Researcher: The target is bS16, a protein of the bacterial small ribosomal subunit. Its sequence is: MVVIRLRRTGSKKKPFYQIVVTEKRNARNGKFIEKVGFFDPILKNKKYFLNRDRILYWKKNGAKLSKRVEKILSF

The starting binder is a nanobody, numbered sequentially along its chain: DVQLVESGGGSVQAGGSLRLSCAASGKTSGINIMGWFRQAPGKEREGVAAGDVSSGTLYYADSVKGRFTVSLDNAENTVYLQMNSLKPEDTALYYCAAYVLRYRGGGGSDVKKYWGQGTQVTVSS

In silico complex, binder last:
């Protein structure tokens, strides 16, 4: 099952997040099919860098969005 | 390390266009993401647009999507920002940024972030 979810890169003290398309069975921070966004939490306004066209493409083709990704897209 | 040099800033009237460029030098082979941030007076620095060097995937903040286009020239280690339909609220100091992301087995990952000095964009009504 294909999902769109967050993947942490960086350390606990300096986290950096990617939004990725991956298989549900893959490890949370493991391999993925495609990168569709990222988030640098140092930025106070929580501004997300997104490729909304690619997210829509995967959603139309059956990818399940995590609740956190759904919340990101509603902004 | 990585050095970033921006150019292309200036003053235009609302509705106008500008093109920014940023050249990276130094240890550029490790760069994963290049992009643009901006900071208006009295406001927090915010993301504008970015590109993934390896995949070519482009990312935008919602406030600029449809008006701004980011592009990468991997051969020249350069990122561009084409800004169309400029508005007075786009007035800011625009910074180039580069992210070096390292993926390690066993849970550790490193992120280094590099900034340019910025180039001023001023949009008058």
């Amino acid at each position: 099952m294909v999902v769109i979810r967050l993947r942490r890169t960086g350390s606990k003290k300096k986290p950096f997040y990617q939004i990725v398309v991956t298989e549900k069975r893959n490890a949370r921070n493991g391999k993925f099919i495609e990168k569709v966004g990222f988030f640098d939490p140092i930025l106070k306004n929580k501004k997300y860098f997104l490729n909304r066209d690619r997210i829509l493409y995967w959603k139309k083709n059956g990818a399940k969005l995590s609740k956190r990704v759904e919340k990101i897209l509603s902004f | 390390d990585v050095q970033l040099v921006e150019s292309g800033g200036g003053s235009v009237q609302a509705g106008g266009s500008l093109r920014l460029s940023c050249a990276a030098s130094g240890k550029t082979s490790g760069i994963n993401i290049m992009g643009w941030f901006r900071q208006a007076p009295g406001k927090e620095r915010e993301g504008v647009a970015a590109g993934d060097v390896s995949s070519g995937t482009l990312y935008y903040a919602d406030s600029v999507k449809g008006r701004f286009t980011v592009s990468l020239d991997n051969a020249e280690n350069t990122v561009y920002l084409q800004m169309n339909s400029l508005k007075p609220e786009d007035t800011a100091l625009y910074y180039c940024a580069a992210y070096v992301l390292r993926y390690r087995g066993g849970g550790g990952s490193d992120v280094k972030k590099y900034w340019g000095q910025g180039t001023q964009v001023t949009v008058s009504s």

What is the site like?

Modeller: It is mostly strands and loops, with a little helix. The target's hydrophobic F16, F38 and F49 lie among charged residues such as K35, D40 and R52. All structures and binding outcomes here come from prediction, not measurement.

Researcher: The first variant makes Y99→L and L101→I in the binder's CDR3. How does it fare?

Modeller: Predicted binding is greatly reduced, and no reliable pose emerges. In the starting design, Y99 rests against the target's F16 and hydrogen-bonds to its D40, while L101 lies against its T9 and F16. A leucine side chain cannot make that bond, and isoleucine branches closer to the backbone. Either could matter.

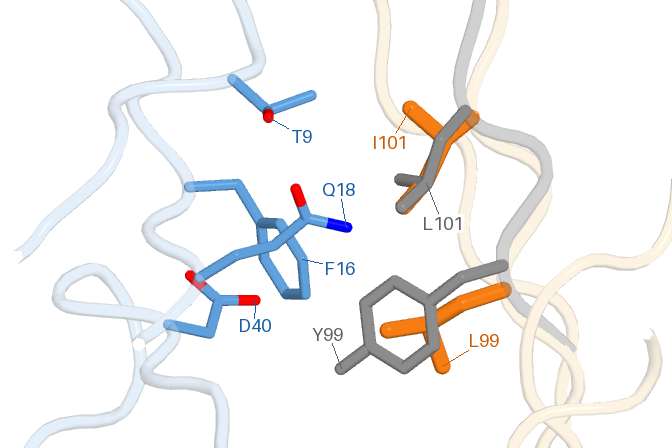
Y99→L and L101→I near target T9, F16 and D40, with old side chains gray, new ones orange and target residues blue. The close-ups each come from a single predicted structure, whose polar contacts are dashed; only those that persist from model to model count as bonds in the text.

Researcher: What about V53→T and T57→Y in CDR2?

Modeller: That scores below the start, with an uncertain pose. The binder's V53 has no lasting contact, and its T57 only brushes the target's K35 and N51. Tyrosine may be too bulky there, though the old contacts explain little.

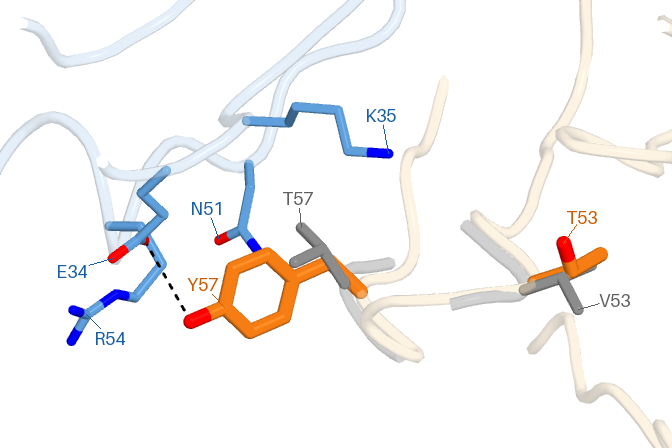
V53→T and T57→Y, with target E34, K35, N51 and R54.

Researcher: And Y103→H with K112→S in CDR3?

Modeller: Predicted binding is improved, making this the best design so far. Y103 lay against the target's T9, whereas histidine has no consistent partner in this pose, and S112 just grazes the target's K14. Elsewhere, binder Y99 reaches target F38 and binder D110 hydrogen-bonds to target S11, although some other contacts go. The benefit may be indirect, through how the loop sits.

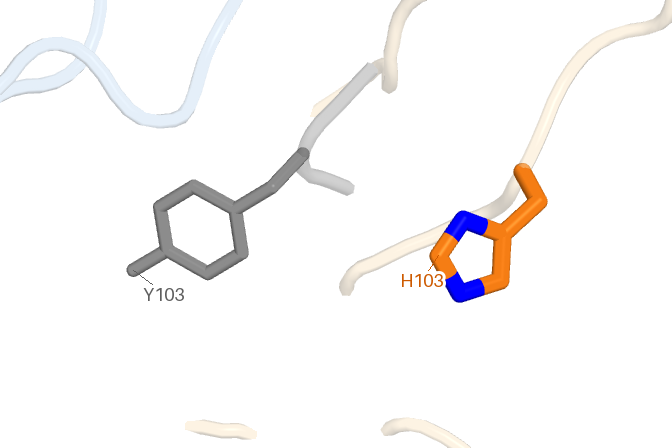
Y103→H, with the old binder laid onto the new pose and no target residue close enough to draw.

Researcher: Keeping those, what do I33→V in CDR1 and Y59→E in CDR2 do?

Modeller: They sharply reduce predicted binding and leave no dependable pose. The binder's I33 sits against target F16 and F38, and its Y59 spans target V36, G37, F38, F49, L50 and N51. Replacing a broad ring with a charge probably suits that largely nonpolar patch poorly.

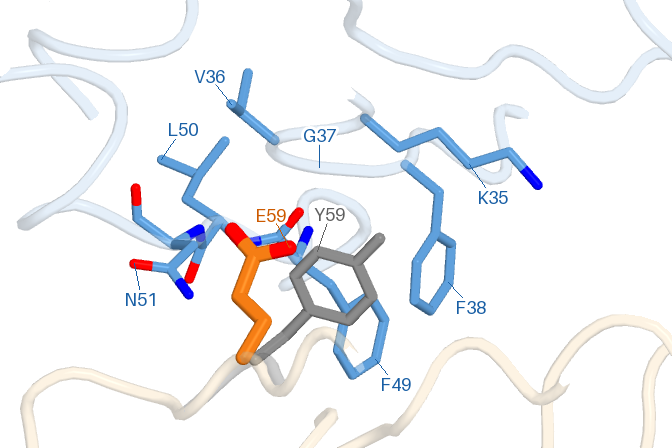
Y59→E near target V36, F38 and F49, with the variant laid onto the earlier design's pose.

Researcher: Suppose it is Y59→Q, along with Y99→W?

Modeller: This scores far below the best design so far, and its placement is unresolved. Glutamine is neutral but still lacks the ring that covers the target's F38 and F49. Tryptophan also changes the shape presented to its F16 and D40, so the cause is ambiguous.

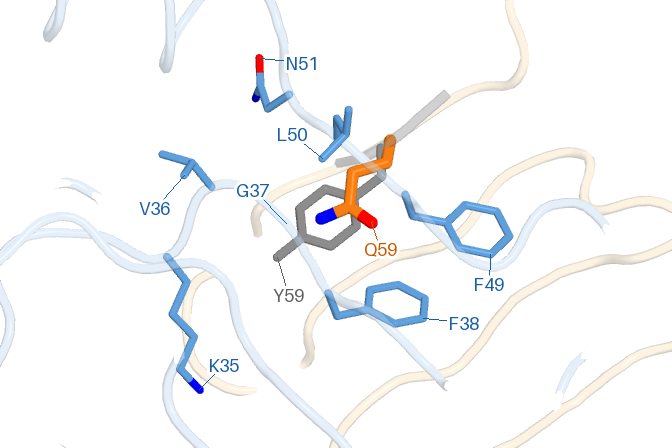
Y59→Q beside target V36, G37, F38 and F49.

Researcher: How does I33→V do with S54→I in CDR2?

Modeller: Predicted binding is reduced. The shorter valine still meets the target's F38 but no longer its F16. Isoleucine lacks the hydroxyl that S54 uses to hydrogen-bond to the target's K35, and only skims that lysine. Both losses plausibly contribute.

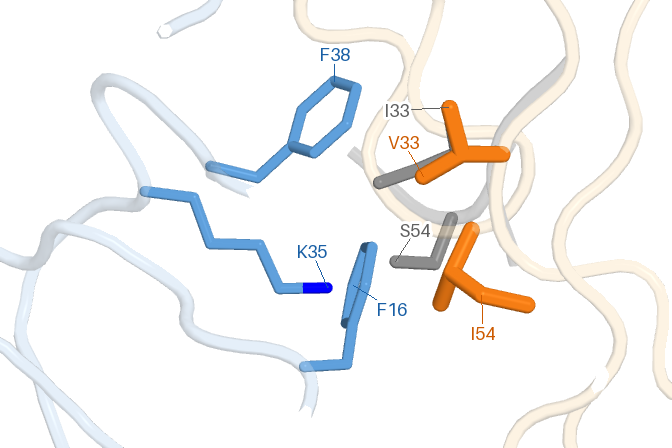
I33→V and S54→I, with target F16, K35 and F38.

Researcher: What of L58→F in CDR2 with Y99→R?

Modeller: The variant scores far below, without a trustworthy pose. The binder's L58 bonds to target N51 through its backbone, which phenylalanine could in principle preserve. Arginine might pair with the target's D40, but may replace tyrosine's ring poorly against its F16 and F38.

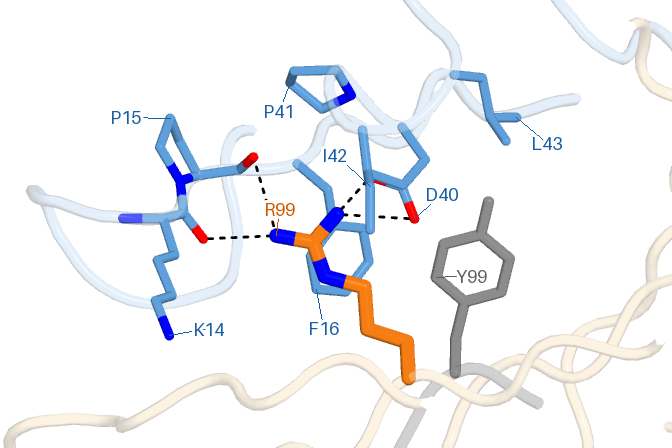
Y99→R near target F16, D40 and L43.

Researcher: And Y59→E, Y99→W and D110→N together?

Modeller: Predicted binding is heavily reduced, and the binder finds no clear position. Both tyrosines that lie against the target's aromatic residues are replaced, and so is the aspartate that bonds to its S11. I suspect the tyrosines, but this says little about N110 itself.

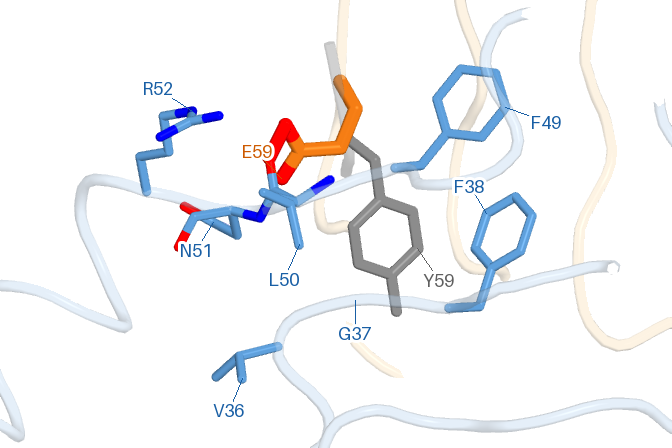
Y59→E among target V36, F38, F49 and L50.

Researcher: What happens with I33→R and L101→I?

Modeller: It scores well below the best design so far, with no credible pose. Arginine puts a long, charged side chain where isoleucine meets the target's F16 and F38, probably a poor match. The leucine beside the target's T9 is reshaped too.

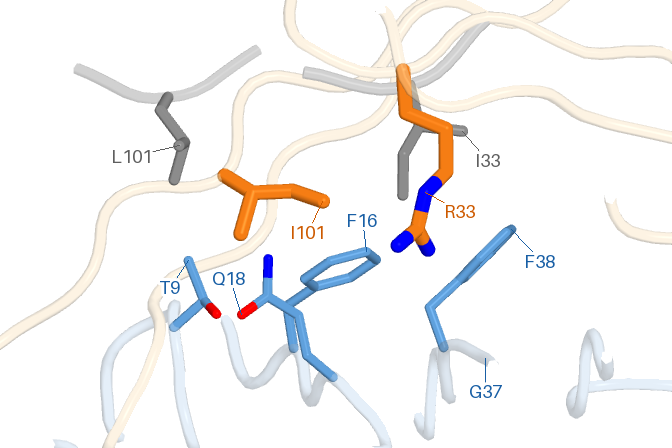
I33→R and L101→I near target T9, F16 and F38, with the variant laid onto the earlier design's pose.

Researcher: Next, V53→T with K113→R in CDR3?

Modeller: This scores above the best design so far and takes its place. Arginine keeps lysine's salt bridge to the target's D40, adds a hydrogen bond to its P15 backbone and leans on its I42. The broad guanidinium group can serve several partners, which probably helps, although T53, making no lasting contact, is not separated from it. Binder Y60 regains a backbone bond with target L50 and binder L101 returns to target F16, while the Y99 contact with F38 goes.

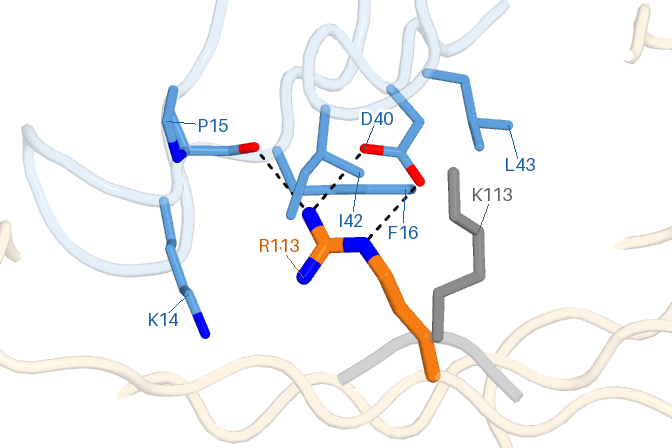
K113→R with target P15, D40 and I42.

Researcher: From that design, what about Y99→W, G106→D and G107→W, all in CDR3?

Modeller: Predicted binding is reduced. Yet W99 still hydrogen-bonds to the target's D40 and touches its F38 and L43 as well as F16. Neither glycine nor either replacement engages the target. The contacts don't account for the drop, though losing glycines may restrict the loop.

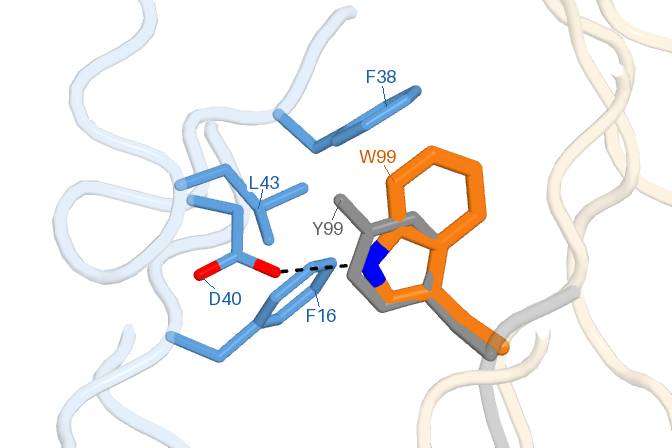
Y99→W with target F16, F38, D40 and L43.

Researcher: And T57→V with R104→Y in CDR3?

Modeller: Predicted binding is essentially unchanged, so neither is carried forward. Valine is about threonine's size and brushes the target's K35 and N51 just as lightly, suggesting the hydroxyl matters little. Binder position 104 stays clear of the target either way.

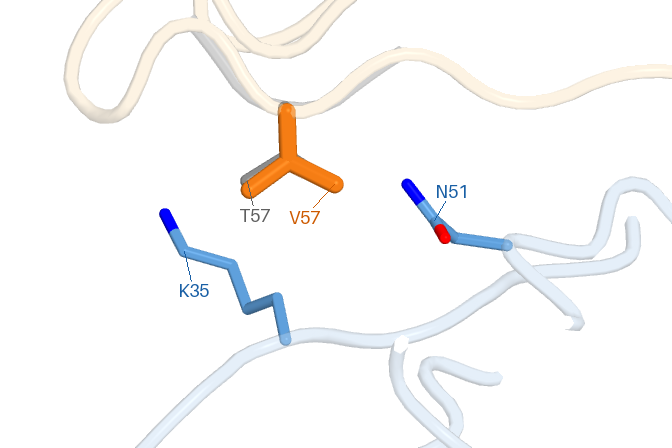
T57→V beside target K35 and N51.

Researcher: How about A50→S in CDR2 with G107→K?

Modeller: That pair scores below the best design so far. Serine touches the target's F38 and F49 as alanine does, but a hydroxyl may be unwelcome against those rings. K107 finds no partner, and removing the glycine could carry its own cost.

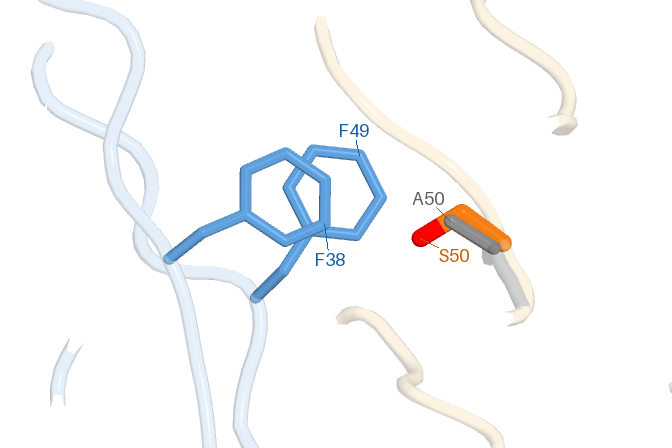
A50→S next to target F38 and F49.

Researcher: What do G106→Y and D110→Y do?

Modeller: They reduce predicted binding greatly. Y106 makes no lasting contact, and Y110 only grazes the target's T9 and G10, as aspartate did. Elsewhere the binder loses Y60's backbone bond with target L50, L101's contact with target F16 and S109's bond to target G10. The bulky rings may shift CDR3 and the binder's seating.

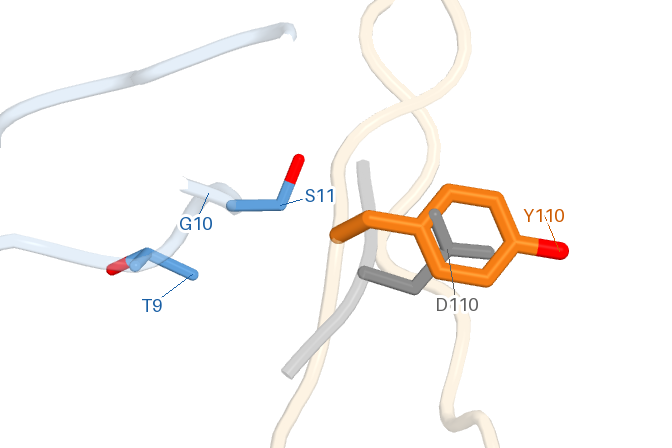
D110→Y near target T9, G10 and S11.

Researcher: Now I33→R, Y99→F and S109→T?

Modeller: The result scores far below, and no pose is convincing. Phenylalanine keeps the ring but lacks the hydroxyl for the target's D40. Arginine again brings charge toward its F16 and F38, and threonine adds a methyl near its G10. Their effects can't be separated.

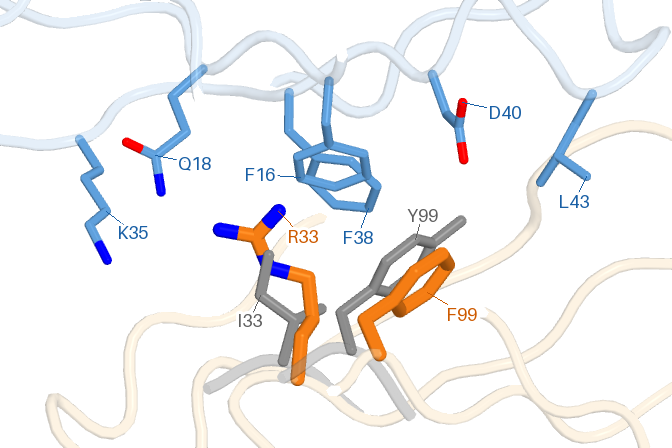
I33→R and Y99→F, with target F16, F38 and D40.

Researcher: And D52→S and S54→R in CDR2, plus Y99→Q?

Modeller: Predicted binding is strongly reduced, with the pose in doubt. The binder's D52 forms a salt bridge with the target's K35, and its S54 hydrogen-bonds to the same lysine. Removing the acid and adding a positive charge probably turns attraction into repulsion. Glutamine also gives up the ring against the target's F16.

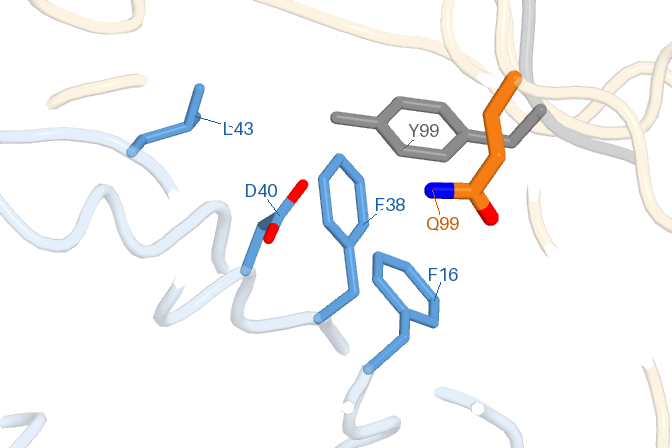
Y99→Q near target F16, F38 and D40.

Researcher: What about A50→V, Y59→F and S109→Y?

Modeller: It scores far below the best design so far. V50 still touches the target's F38 and F49, but F59 loses F38 while reaching N51. Y109 rests on the target's T9 without serine's bond to G10. The backbone bonds from binder L58 and Y60 to target N51 and L50 also disappear, so added bulk may be prising those strands apart.

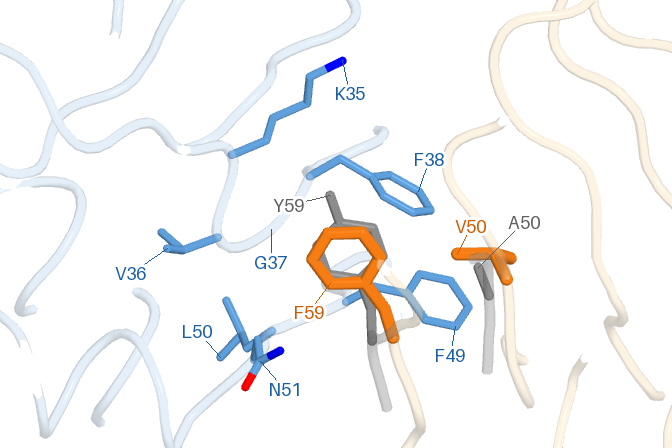
A50→V and Y59→F, with target F38, F49, L50 and N51.

Researcher: How does G30→S in CDR1 fare with R104→Y and D110→N?

Modeller: Predicted binding is improved, and this becomes the best design so far. Neither S30 nor Y104 holds onto the target, and N110 skims its T9 and G10 as aspartate did. Nearby, binder L101 gains target Q18 and binder S109 settles against target T9. A subtle loop adjustment is plausible, but no single change can take the credit.

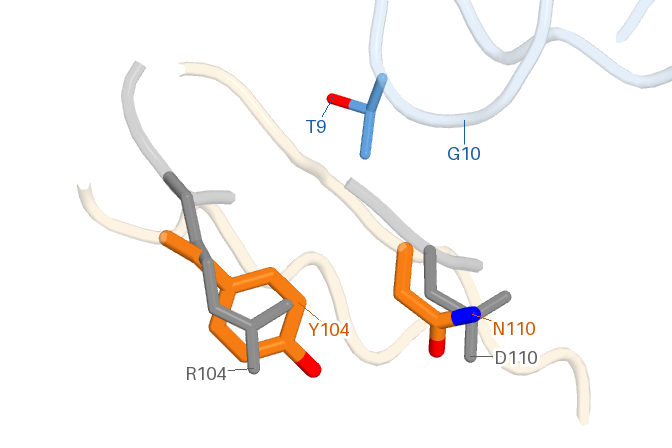
R104→Y and D110→N, with target T9 and G10.

Researcher: On that design, what about T57→Q, Y99→Q and L101→V?

Modeller: Predicted binding is greatly reduced, and no firm pose remains. The binder's T57 lies against target N51, its Y99 against F16 and D40, and its L101 against T9, F16 and Q18. Losing the ring and shortening the leucine probably uncovers F16, while the longer Q57 may fit less well.

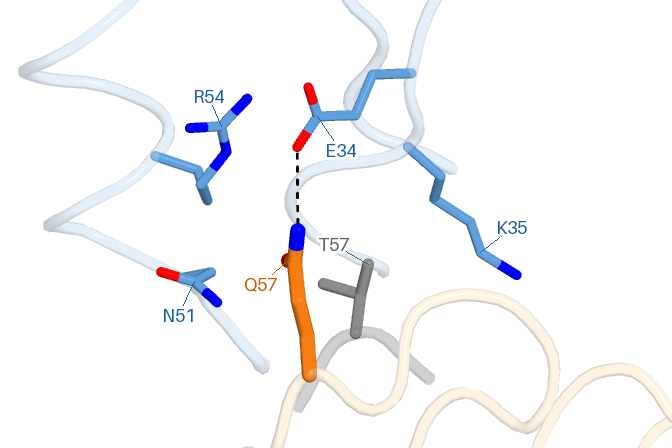
T57→Q near target E34, K35, N51 and R54.

Researcher: Which design is best overall?

Modeller: The one carrying G30→S, V53→T, Y103→H, R104→Y, D110→N, K112→S and K113→R. It scores far above the start, with a confidently predicted interface in which binder H103 now hydrogen-bonds to target R7 and T9. Its sequence is: DVQLVESGGGSVQAGGSLRLSCAASGKTSSINIMGWFRQAPGKEREGVAAGDTSSGTLYYADSVKGRFTVSLDNAENTVYLQMNSLKPEDTALYYCAAYVLRHYGGGGSNVSRYWGQGTQVTVSS

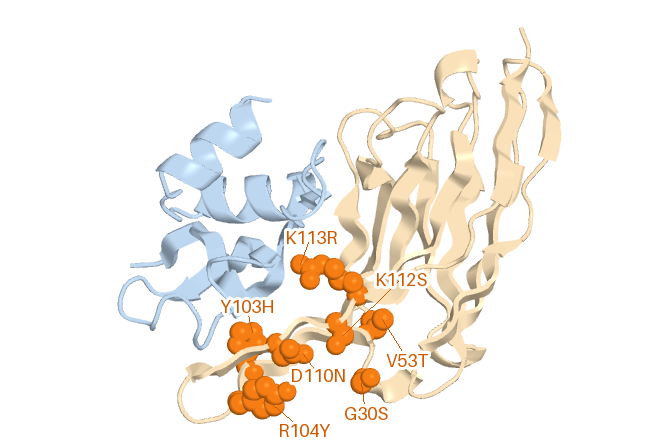
The final complex, with the target pale blue, the binder pale orange and side chains that differ from the start as orange spheres.

Researcher: So what does this target want from a binder?

Modeller: The predictions favor close hydrophobic cover of the target's F16, F38 and F49. On the binder that means isoleucine at 33, a small alanine at 50, leucine at 101, and tyrosines at 59 and 99, the latter also bonding to target D40. Every variant replacing one of these scores lower, though always with other changes alongside.

Around that core they favor matched polar partners: binder D52 and S54 for target K35, D62 for R52, R113 for D40 and the P15 backbone, and S109 for the G10 backbone. Binder positions 58 and 60 should keep their backbone bonds to target N51 and L50, and a compact side chain seems to suit 57.

The predictions argue against charge at binder positions 33 and 59, a positive residue facing the target's K35, bulk at 109 or 110, and replacing the CDR3 glycines at 106 and 107. The modelled gains come from changes around the edge that leave the hydrophobic core residues in place.